The target is the copper binding protein CusF from Alphaproteobacteria.

Target sequence: MKKILPAILLAIATAGASQPAFAHGATQPKHGGIVSMSGETLFELVNAPTGIQLFVVDDDEPVVATAMTAKLSLDAGGKTQNIMLKPAAGNRFDGPVLKLKPGAKLGVLVIDKTSQAHLGTTFIIK

Starting antibody Fv, numbered sequentially along each chain: VH: QVQLVQSGAEVKKPGASVKVSCKASGYTSTNALTNWVRQAPGQGLEWMGLIAPAIGLTNYAQKLQGRVTMTTDTSTSTAYMELRSLRSDDTAVYYCARSDSRYPDAYWGQGTLVTVSS VL: DIQMTQSPSSLSASVGDRVTITCKASQNIDISVGWYQQKPGKAPKRLIYSTSKLDSGVPSRFSGSGSGTEFTLTISNLQPEDFATYYCQQNYDFSYTFGQGTKLEIK

Co-folded model of the target and the binder:
């Protein structure tokens, strides 16, 4: 029977091919950080030696960082620390060096200055 | 049509707490920001804080930090504001205001009068 | 917190006049200013967001301008229904602080 291999491959193919490439591609980190998806908005957080970097992609389109304001809210040790991010090149926002302990909650809120649309997510630091 | 319906007026003694509810009806957005604003009699608008439940973020006015807690119940589309250790100068109309994540619309509740008197 | 200093605190004008209300922010807030109208016994109503964008249904005689630290609301051709208190509000730092208000009386 020429379909015995397809039965095994069908299980593998449905596991591997049942997810559209577009949906899976959106969850891979581009900058070596951790990714969080909120609706159609992808956030990538990088804890670089120079400071926190946040990258934002909305509906598969990188945002224009200079058109937006962005805030981190760090909840660690029962204290909340609010940090405004600076827009940088492209879809990157830059923040200070942060000491991120495992289990810390990092809220992200980004607002388009013109439309007032807001985008956001939560990261849990591992 | 989106409507925000707040809980009824309350009379409290100094030192008590109050919890005001704000229920959205008509249309519900999971990514809405809810702001709480109060207005003492004859005075201006005072921002109290915001909650973004889909993000797990709250931000409180500095003067109210430690006395205010804002929460939501997404299953009932209801936001709550609790103010503790009430003083007479907390007498005000308390408003909830909500904005959708993708639209510039702003919706306001009808207001809740909280009277704090001994 | 970012402070919004609003002036004047009260203003009298006649129907048909042009009036201007000013807000000054304690720091640069780019264009992140809204303007609200409140009539006695009513919840506030937003007129303008992002400095100059009119909310739906707001008459074009309302306009906003400014950037950075200084912002204005202008009402041209003042109408009797424009009697109200007006507030500016910033939302730059995710705290939504208001100016102290301007009471506009029609004379």
């Amino acid at each position: 029977m020429k379909k015995i291999l397809p039965a095994i491959l069908l299980a593998i193919a449905t596991a591997g091919a049942s997810q559209p490439a577009f949906a899976h591609g959106a969850t891979q980190p581009k900058h070596g950080g951790i990714v969080s998806m909120s609706g159609e908005t992808l956030f990538e957080l990088v804890n670089a030696p120079t400071g926190i970097q946040l990258f934002v992609v909305d509906d598969d389109e990188p945002v224009v960082a200079t058109a937006m304001t962005a805030k981190l809210s760090l909840d660690a040790g029962g204290k909340t620390q609010n940090i405004m991010l600076k827009p940088a090149a492209g879809n990157r926002f830059d923040g200070p060096v942060l000491k991120l302990k495992p289990g810390a909650k990092l809220g992200v809120l980004v607002i388009d200055k013109t439309s007032q649309a807001h985008l956001g997510t939560t990261f849990i630091i591992k | 049509q989106v409507q925000l319906v707040q809980s009824g007026a309350e009379v409290k003694k100094p030192g008590a707490s109050v919890k005001v509810s704000c229920k959205a009806s008509g249309y519900t957005s999971t990514n809405a920001l809810t702001n709480w604003v109060r207005q003492a009699p004859g005075q201006g608008l005072e921002w109290m804080g915001l909650i973004a439940p889909a993000i797990g973020l709250t931000n409180y006015a500095q003067k109210l930090q430690g006395r205010v807690t804002m929460t939501t119940d997404t299953s009932t589309s209801t936001a709550y504001m609790e103010l503790r250790s009430l003083r007479s100068d907390d007498t005000a109309v308390y408003y909830c205001a909500r904005s959708d994540s993708r639209y510039p619309d702003a919706y306001w509740g009808q207001g809740t009068l909280v009277t704090v008197s001994s | 917190d970012i402070q919004m200093t609003q002036s004047p605190s009260s203003l009298s004008a006649s129907v048909g006049d042009r009036v201007t209300i000013t807000c000054k922010a304690s720091q640069n807030i780019d264009i992140s200013v809204g303007w609200y109208q409140q009539k006695p016994g009513k919840a506030p109503k937003r007129l303008i967001y992002s400095t100059s964008k009119l909310d739906s249904g707001v008459p074009s005689r309302f306009s906003g301008s400014g950037s950075g630290t200084e912002f204005t609301l202008t009402i041209s051709n003042l109408q009797p229904e424009d009697f109200a208190t007006y507030y500016c509000q910033q939302n730059y730092d995710f705290s939504y602080t208001f100016g102290q208000g301007t009471k506009l009386e029609i004379k």

All structures and binding changes here come from computer prediction, not from lab measurements.

## Round 1: A change in each chain

What do heavy-chain L33I and light-chain N91Y do together?

Prediction: They are predicted to destabilize the complex severely. In the template, the current best design, heavy-chain L33 rests against target H118 and light-chain N91 hydrogen-bonds to target Q116. The variant has no reliable pose, so neither change can be singled out.

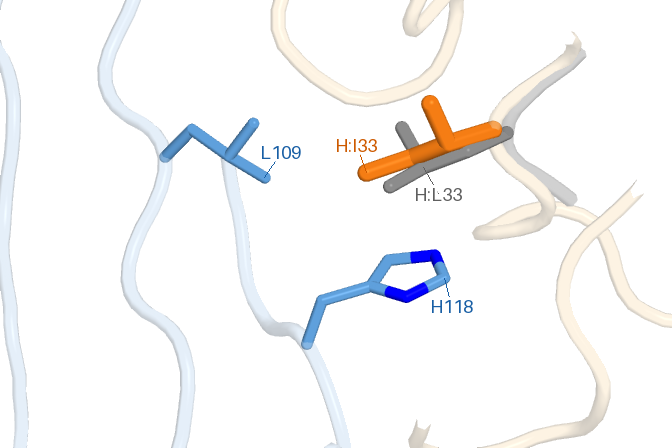
Heavy-chain L33I overlaid on the earlier pose near L109 and H118, with the old side chain gray, the new one orange and target residues blue. The close-ups each come from a single predicted structure, whose polar contacts are dashed; the text follows the consensus of the predictions, so the two can differ.

## Round 2: Arginine to lysine

Does heavy-chain R102K matter?

Prediction: The ranking hardly moves, and the template stays. The arginine's salt bridge to target D58 disappears, and lysine finds no lasting partner. That bridge therefore seems dispensable.

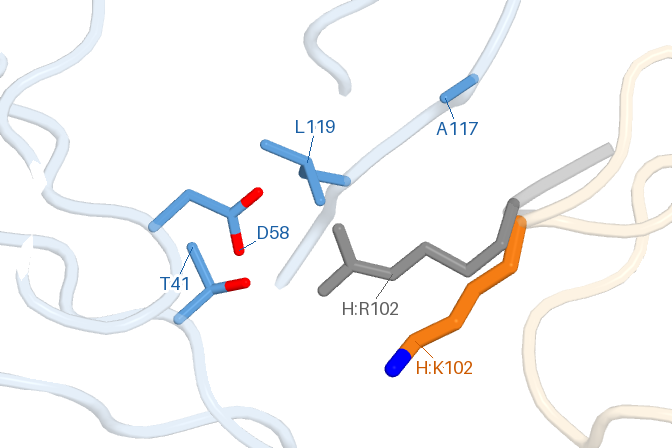
Heavy-chain R102K with target T41, D58, A117 and L119.

## Round 3: Reshaping three loops

How does heavy-chain S99Y fare with light-chain I31L, F94L and Y96F?

Prediction: The calculation strongly disfavors the set. Light-chain F94 had covered target T69, A70, K71, M84, L109 and I111, while light-chain I31 lay against target K113. Leucine may cover less than the ring did, but no dependable pose emerges to show the cause.

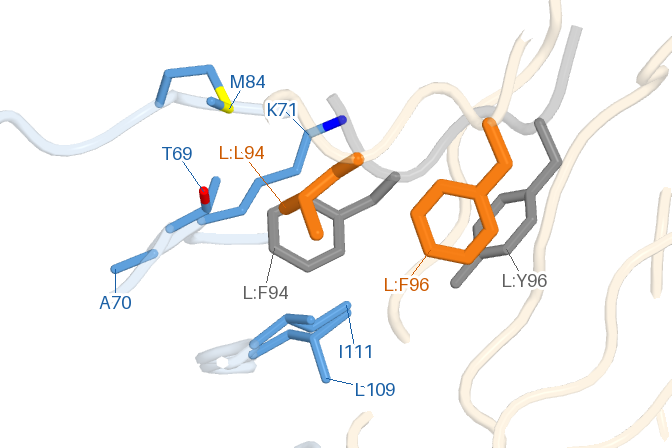
Light-chain F94L and Y96F with target T69, A70, K71, M84, L109 and I111.

## Round 4: Leucine to valine

What about heavy-chain L57V?

Prediction: It ranks level with the template and is not kept. Leucine touches target S73, whereas the shorter valine meets target G107 and L109, apparently an even trade.

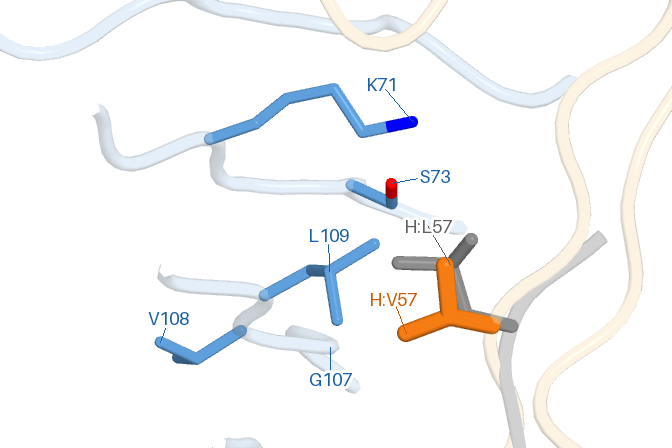
Heavy-chain L57V with target K71, S73, G107, V108 and L109.

## Round 5: A charge in CDR-L3

Can light-chain N91R improve the fit?

Prediction: It is predicted to impair binding sharply. Arginine still hydrogen-bonds to target Q116 and also presses against it, but light-chain S50 loses its own bond to that glutamine. A long, charged side chain may crowd this polar cluster.

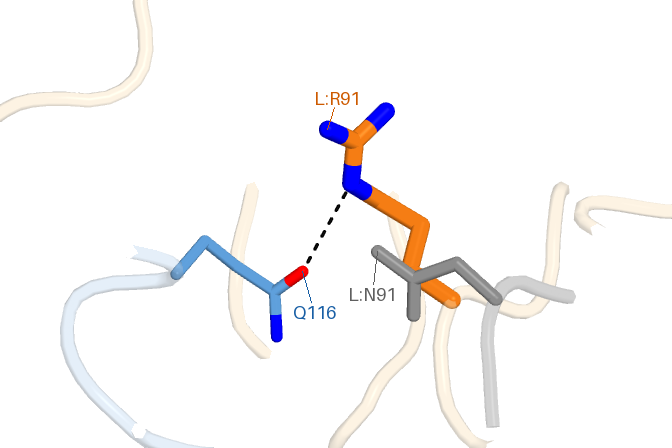
Light-chain N91R beside target Q116.

## Round 6: Glutamine and tryptophan

What follows from heavy-chain S101Q plus light-chain D30W?

Prediction: The pair ranks far lower. Heavy-chain S101 had shared a backbone hydrogen bond with target H118, and light-chain D30 a salt bridge with target K113. Tryptophan cannot replace that charge pairing, though without a credible pose either change could be responsible.

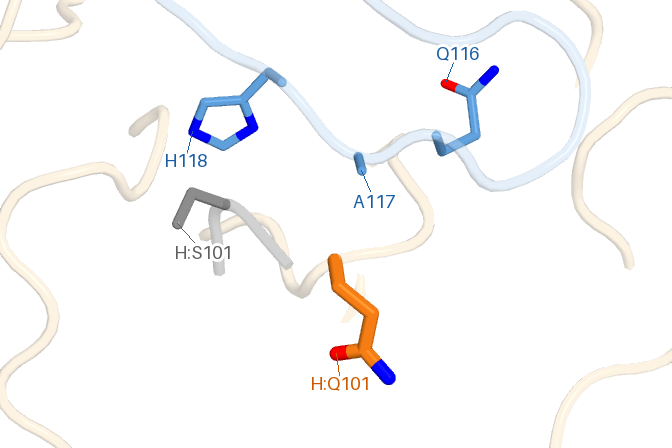
Heavy-chain S101Q overlaid on the earlier pose near target Q116, A117 and H118.

## Round 7: Glycine to phenylalanine

Is there room for heavy-chain G56F?

Prediction: The change is predicted to stabilize the complex and enters the template. Glycine only grazed target T122. Phenylalanine spreads over target K105, L106, G107 and T122, and its backbone hydrogen-bonds to target S73. Heavy-chain T58 gains a backbone bond to target N82, while heavy-chain I55 loses one to target T122. Burying previously unused strand surface probably outweighs such losses.

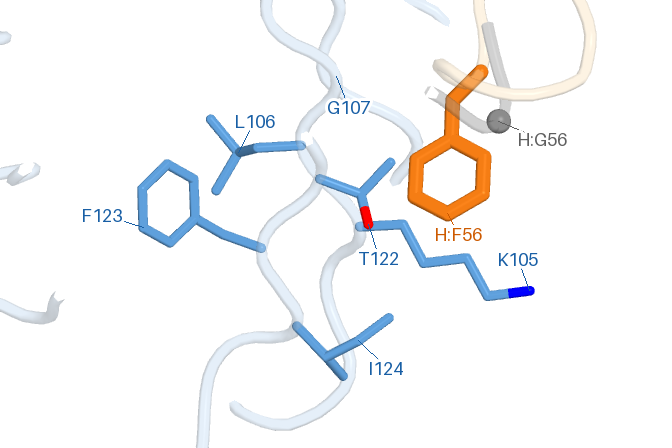
Heavy-chain G56F with target K105, L106, G107, T122, F123 and I124.

## Round 8: Aspartate and tyrosine

How do heavy-chain S101D and light-chain F94Y compare with the template?

Prediction: They are heavily disfavored by the calculation. Tyrosine keeps the ring and adds hydrogen bonds to target T69, K71 and L109, but aspartate loses serine's backbone bond and packing with target H118. That loss is a plausible cause, although the changes are not separated.

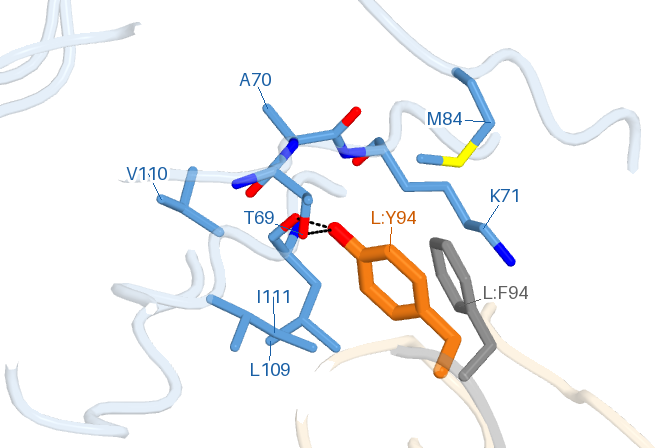
Light-chain F94Y near target T69, K71, M84, L109 and I111, with the old binder overlaid on the new pose.

## Round 9: Arginine to glycine

What happens with heavy-chain R102G?

Prediction: It is predicted to weaken binding greatly. In this template the arginine merely brushes target A117, so lost direct contacts explain little. Farther away, heavy-chain F56 and T58 lose their backbone bonds to target S73 and N82. Since lysine was tolerated, glycine may make the loop too flexible.

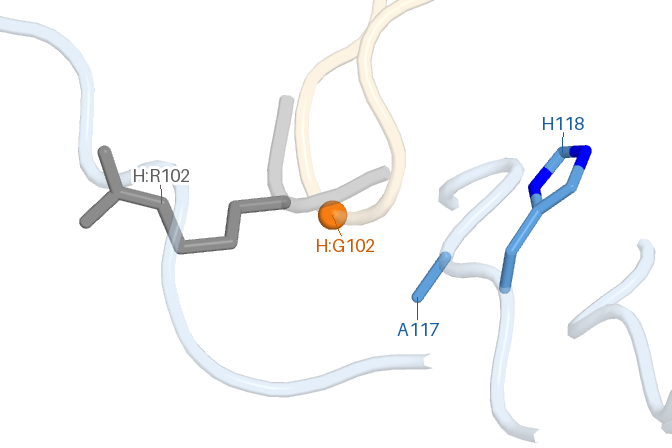
Heavy-chain R102G near target A117 and H118, with the old binder overlaid on the new pose.

## Round 10: Changes across three loops

Where do heavy-chain L57F, D100E and Y103S land when combined with light-chain K53R?

Prediction: They rank higher, and all four are carried forward. Heavy-chain F57 lies against target K71, S73 and L109, where leucine had only glancing contact. Light-chain R53 settles onto target T114, which lysine hardly reached. Heavy-chain E100 and S103 make little or no contact. The added packing may explain the gain, but no single change can claim it.

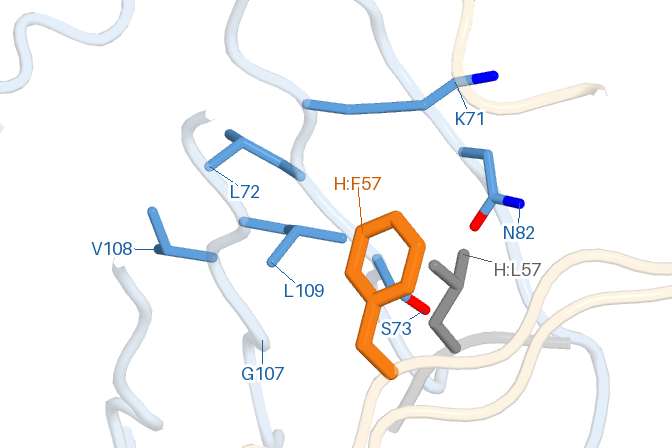
Heavy-chain L57F with target K71, L72, S73, N82, G107, V108 and L109.

## Round 11: One ring in, one out

What is the effect of heavy-chain P104W with light-chain Y49T?

Prediction: A large drop in binding is predicted. Tryptophan leans on target S115, which proline only skimmed, and threonine keeps tyrosine's contact with target Q116. However, light-chain S50 loses its bond to that glutamine. Added bulk or the loss of proline's rigidity may disturb this corner.

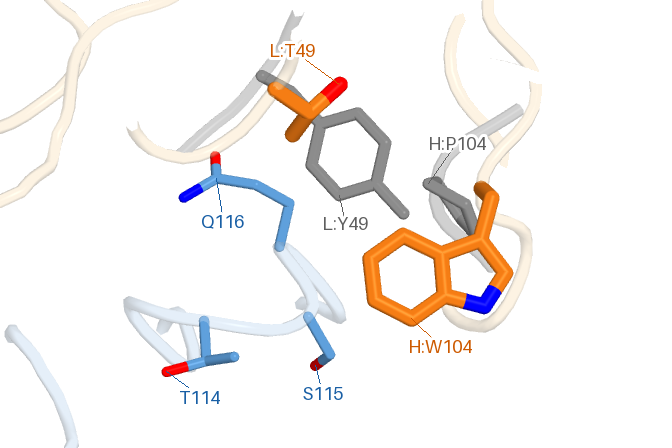
Light-chain Y49T and heavy-chain P104W with target T114, S115 and Q116.

## Round 12: Larger side chains

Can the interface take heavy-chain S99L and S101L alongside light-chain S32Y and F94W?

Prediction: This variant falls far below the template. The heavy-chain serines sat by target H118, light-chain S32 by target K113, and light-chain F94 on the patch around target M84. Every replacement is bulkier, suggesting crowding, but the pose is too uncertain to confirm it.

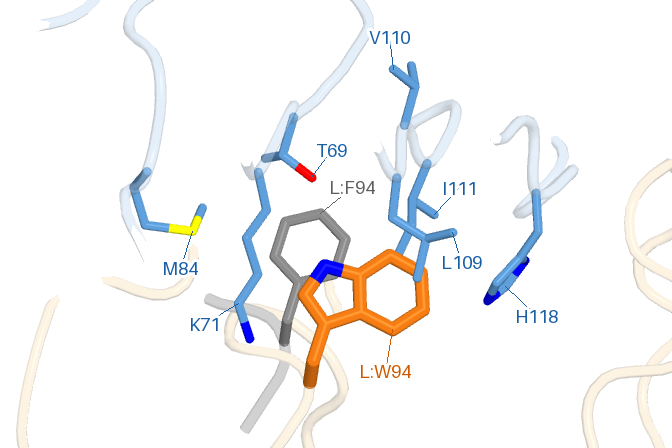
Light-chain F94W with target T69, K71, M84, L109, V110, I111 and H118.

## Round 13: Two changes in CDR-L3

What do light-chain N91Q and F94V bring?

Prediction: The calculation has no real preference, so the template remains. Glutamine drops asparagine's bond to target Q116. Valine gives up most of the ring's packing but keeps target M84 and forms a backbone bond to target K71. Heavy-chain F57 gains target L72, G107 and V108, which may compensate.

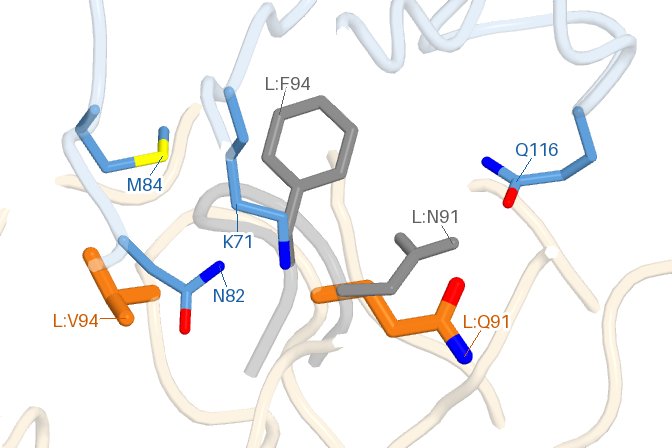
Light-chain F94V and N91Q near target K71, N82, M84 and Q116, with the old binder overlaid on the new pose.

## Round 14: Mostly smaller side chains

How about heavy-chain L50I and S101A with light-chain N91S and Y92P?

Prediction: Together they are predicted to impair binding. Alanine keeps a backbone bond and packing with target H118 but lacks serine's hydroxyl. Light-chain S91 no longer bonds to target Q116, light-chain P92 loosens the contact with target T69, and heavy-chain I50 has no consistent partner. These small losses probably add up.

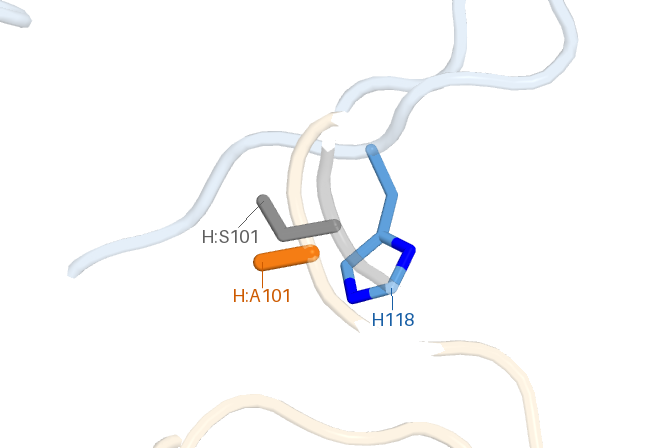
Heavy-chain S101A beside target H118.

## Round 15: Serine to lysine

Does light-chain S32K help?

Prediction: It is disfavored. Lysine packs against target K113, which serine scarcely reached, but bringing two positive charges together likely costs more than the contact returns.

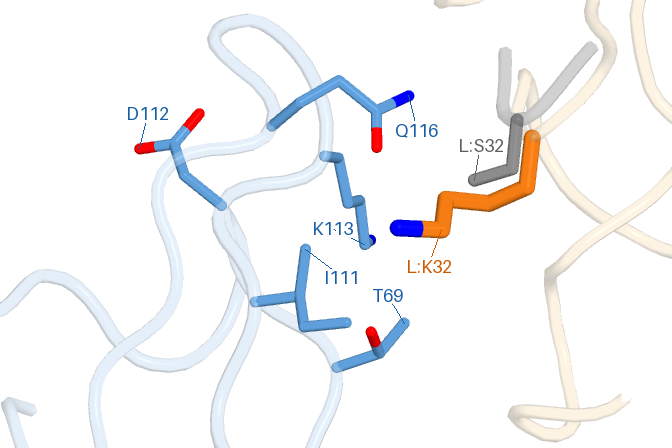
Light-chain S32K with target T69, I111, D112, K113 and Q116.

## Round 16: Two branched side chains

And heavy-chain T34I with light-chain S32V?

Prediction: The pair is predicted to improve binding and joins the template. Valine also packs against target K113, but as a compact, uncharged group that should suit the lysine's hydrocarbon stem. Heavy-chain F56 gains packing on target S73 and L74, though light-chain S50 loses its bond to target Q116. Heavy-chain I34, like the threonine before it, makes no lasting target contact, yet it could contribute indirectly.

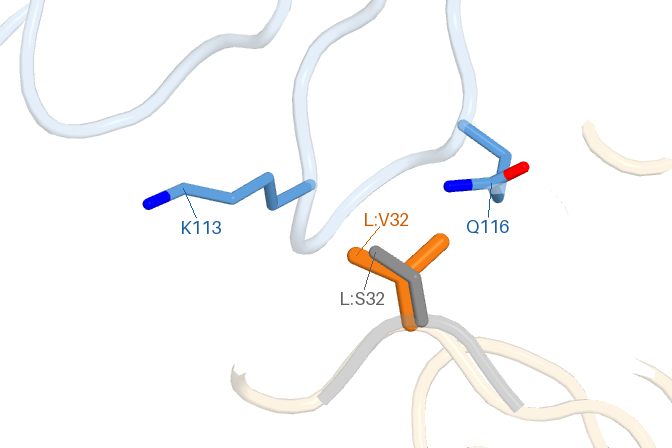
Light-chain S32V with target K113 and Q116.

## Round 17: Backbone and charge

What comes of heavy-chain I55P, S99T and E100K with light-chain S50G?

Prediction: The set ranks lower and is dropped. Proline keeps isoleucine's contacts with target G120 and T121 and adds T122, while heavy-chain T99 and K100 remain marginal. Glycine loses serine's hydrogen bonds to the backbone of target K113 and T114, and heavy-chain S101 loses its backbone-to-backbone bond with target H118. Those missing bonds may account for the decline.

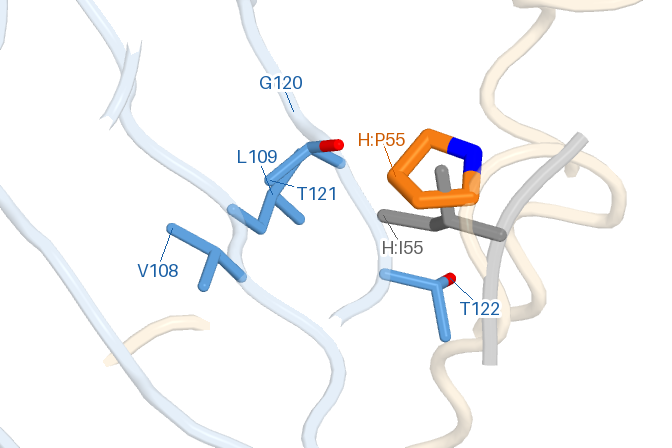
Heavy-chain I55P with target V108, L109, G120, T121 and T122.

## What this target wants

The best design comes from round 16 and ranks far above the start, with a confidently predicted interface. It carries heavy-chain T34I, G56F, L57F, D100E and Y103S, plus light-chain S32V and K53R.

Final sequence: VH: QVQLVQSGAEVKKPGASVKVSCKASGYTSTNALINWVRQAPGQGLEWMGLIAPAIFFTNYAQKLQGRVTMTTDTSTSTAYMELRSLRSDDTAVYYCARSESRSPDAYWGQGTLVTVSS VL: DIQMTQSPSSLSASVGDRVTITCKASQNIDIVVGWYQQKPGKAPKRLIYSTSRLDSGVPSRFSGSGSGTEFTLTISNLQPEDFATYYCQQNYDFSYTFGQGTKLEIK

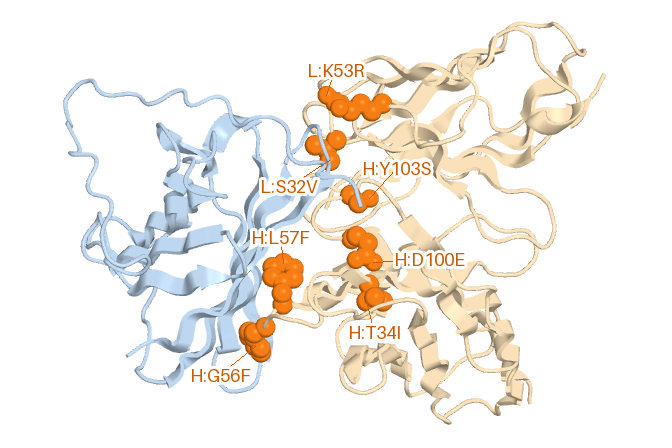
The final complex, with the target pale blue, the binder pale orange and side chains that differ from the start as orange spheres.

The predictions favor aromatic coverage of the target's strands. Phenylalanine at heavy-chain 56, the only gain traced to a single change, ends up on target S73, L74, D75 and K105. Heavy-chain F57 and light-chain F94 cover the neighboring surface around target K71 and L109, although valine is tolerated at light-chain 94 alongside N91Q.

Elsewhere, they favor compact partners: serine at heavy-chain 101 for target H118, asparagine at light-chain 91 for target Q116, and serine at light-chain 50 for the backbone of target K113 and T114. Around target K113, the best design pairs an acidic light-chain D30 with a small, nonpolar light-chain V32.

The clearest changes to avoid are arginine at light-chain 91, lysine at light-chain 32 and glycine at heavy-chain 102. Every variant that enlarges heavy-chain S101 also ranks far lower, though always in combination with other changes.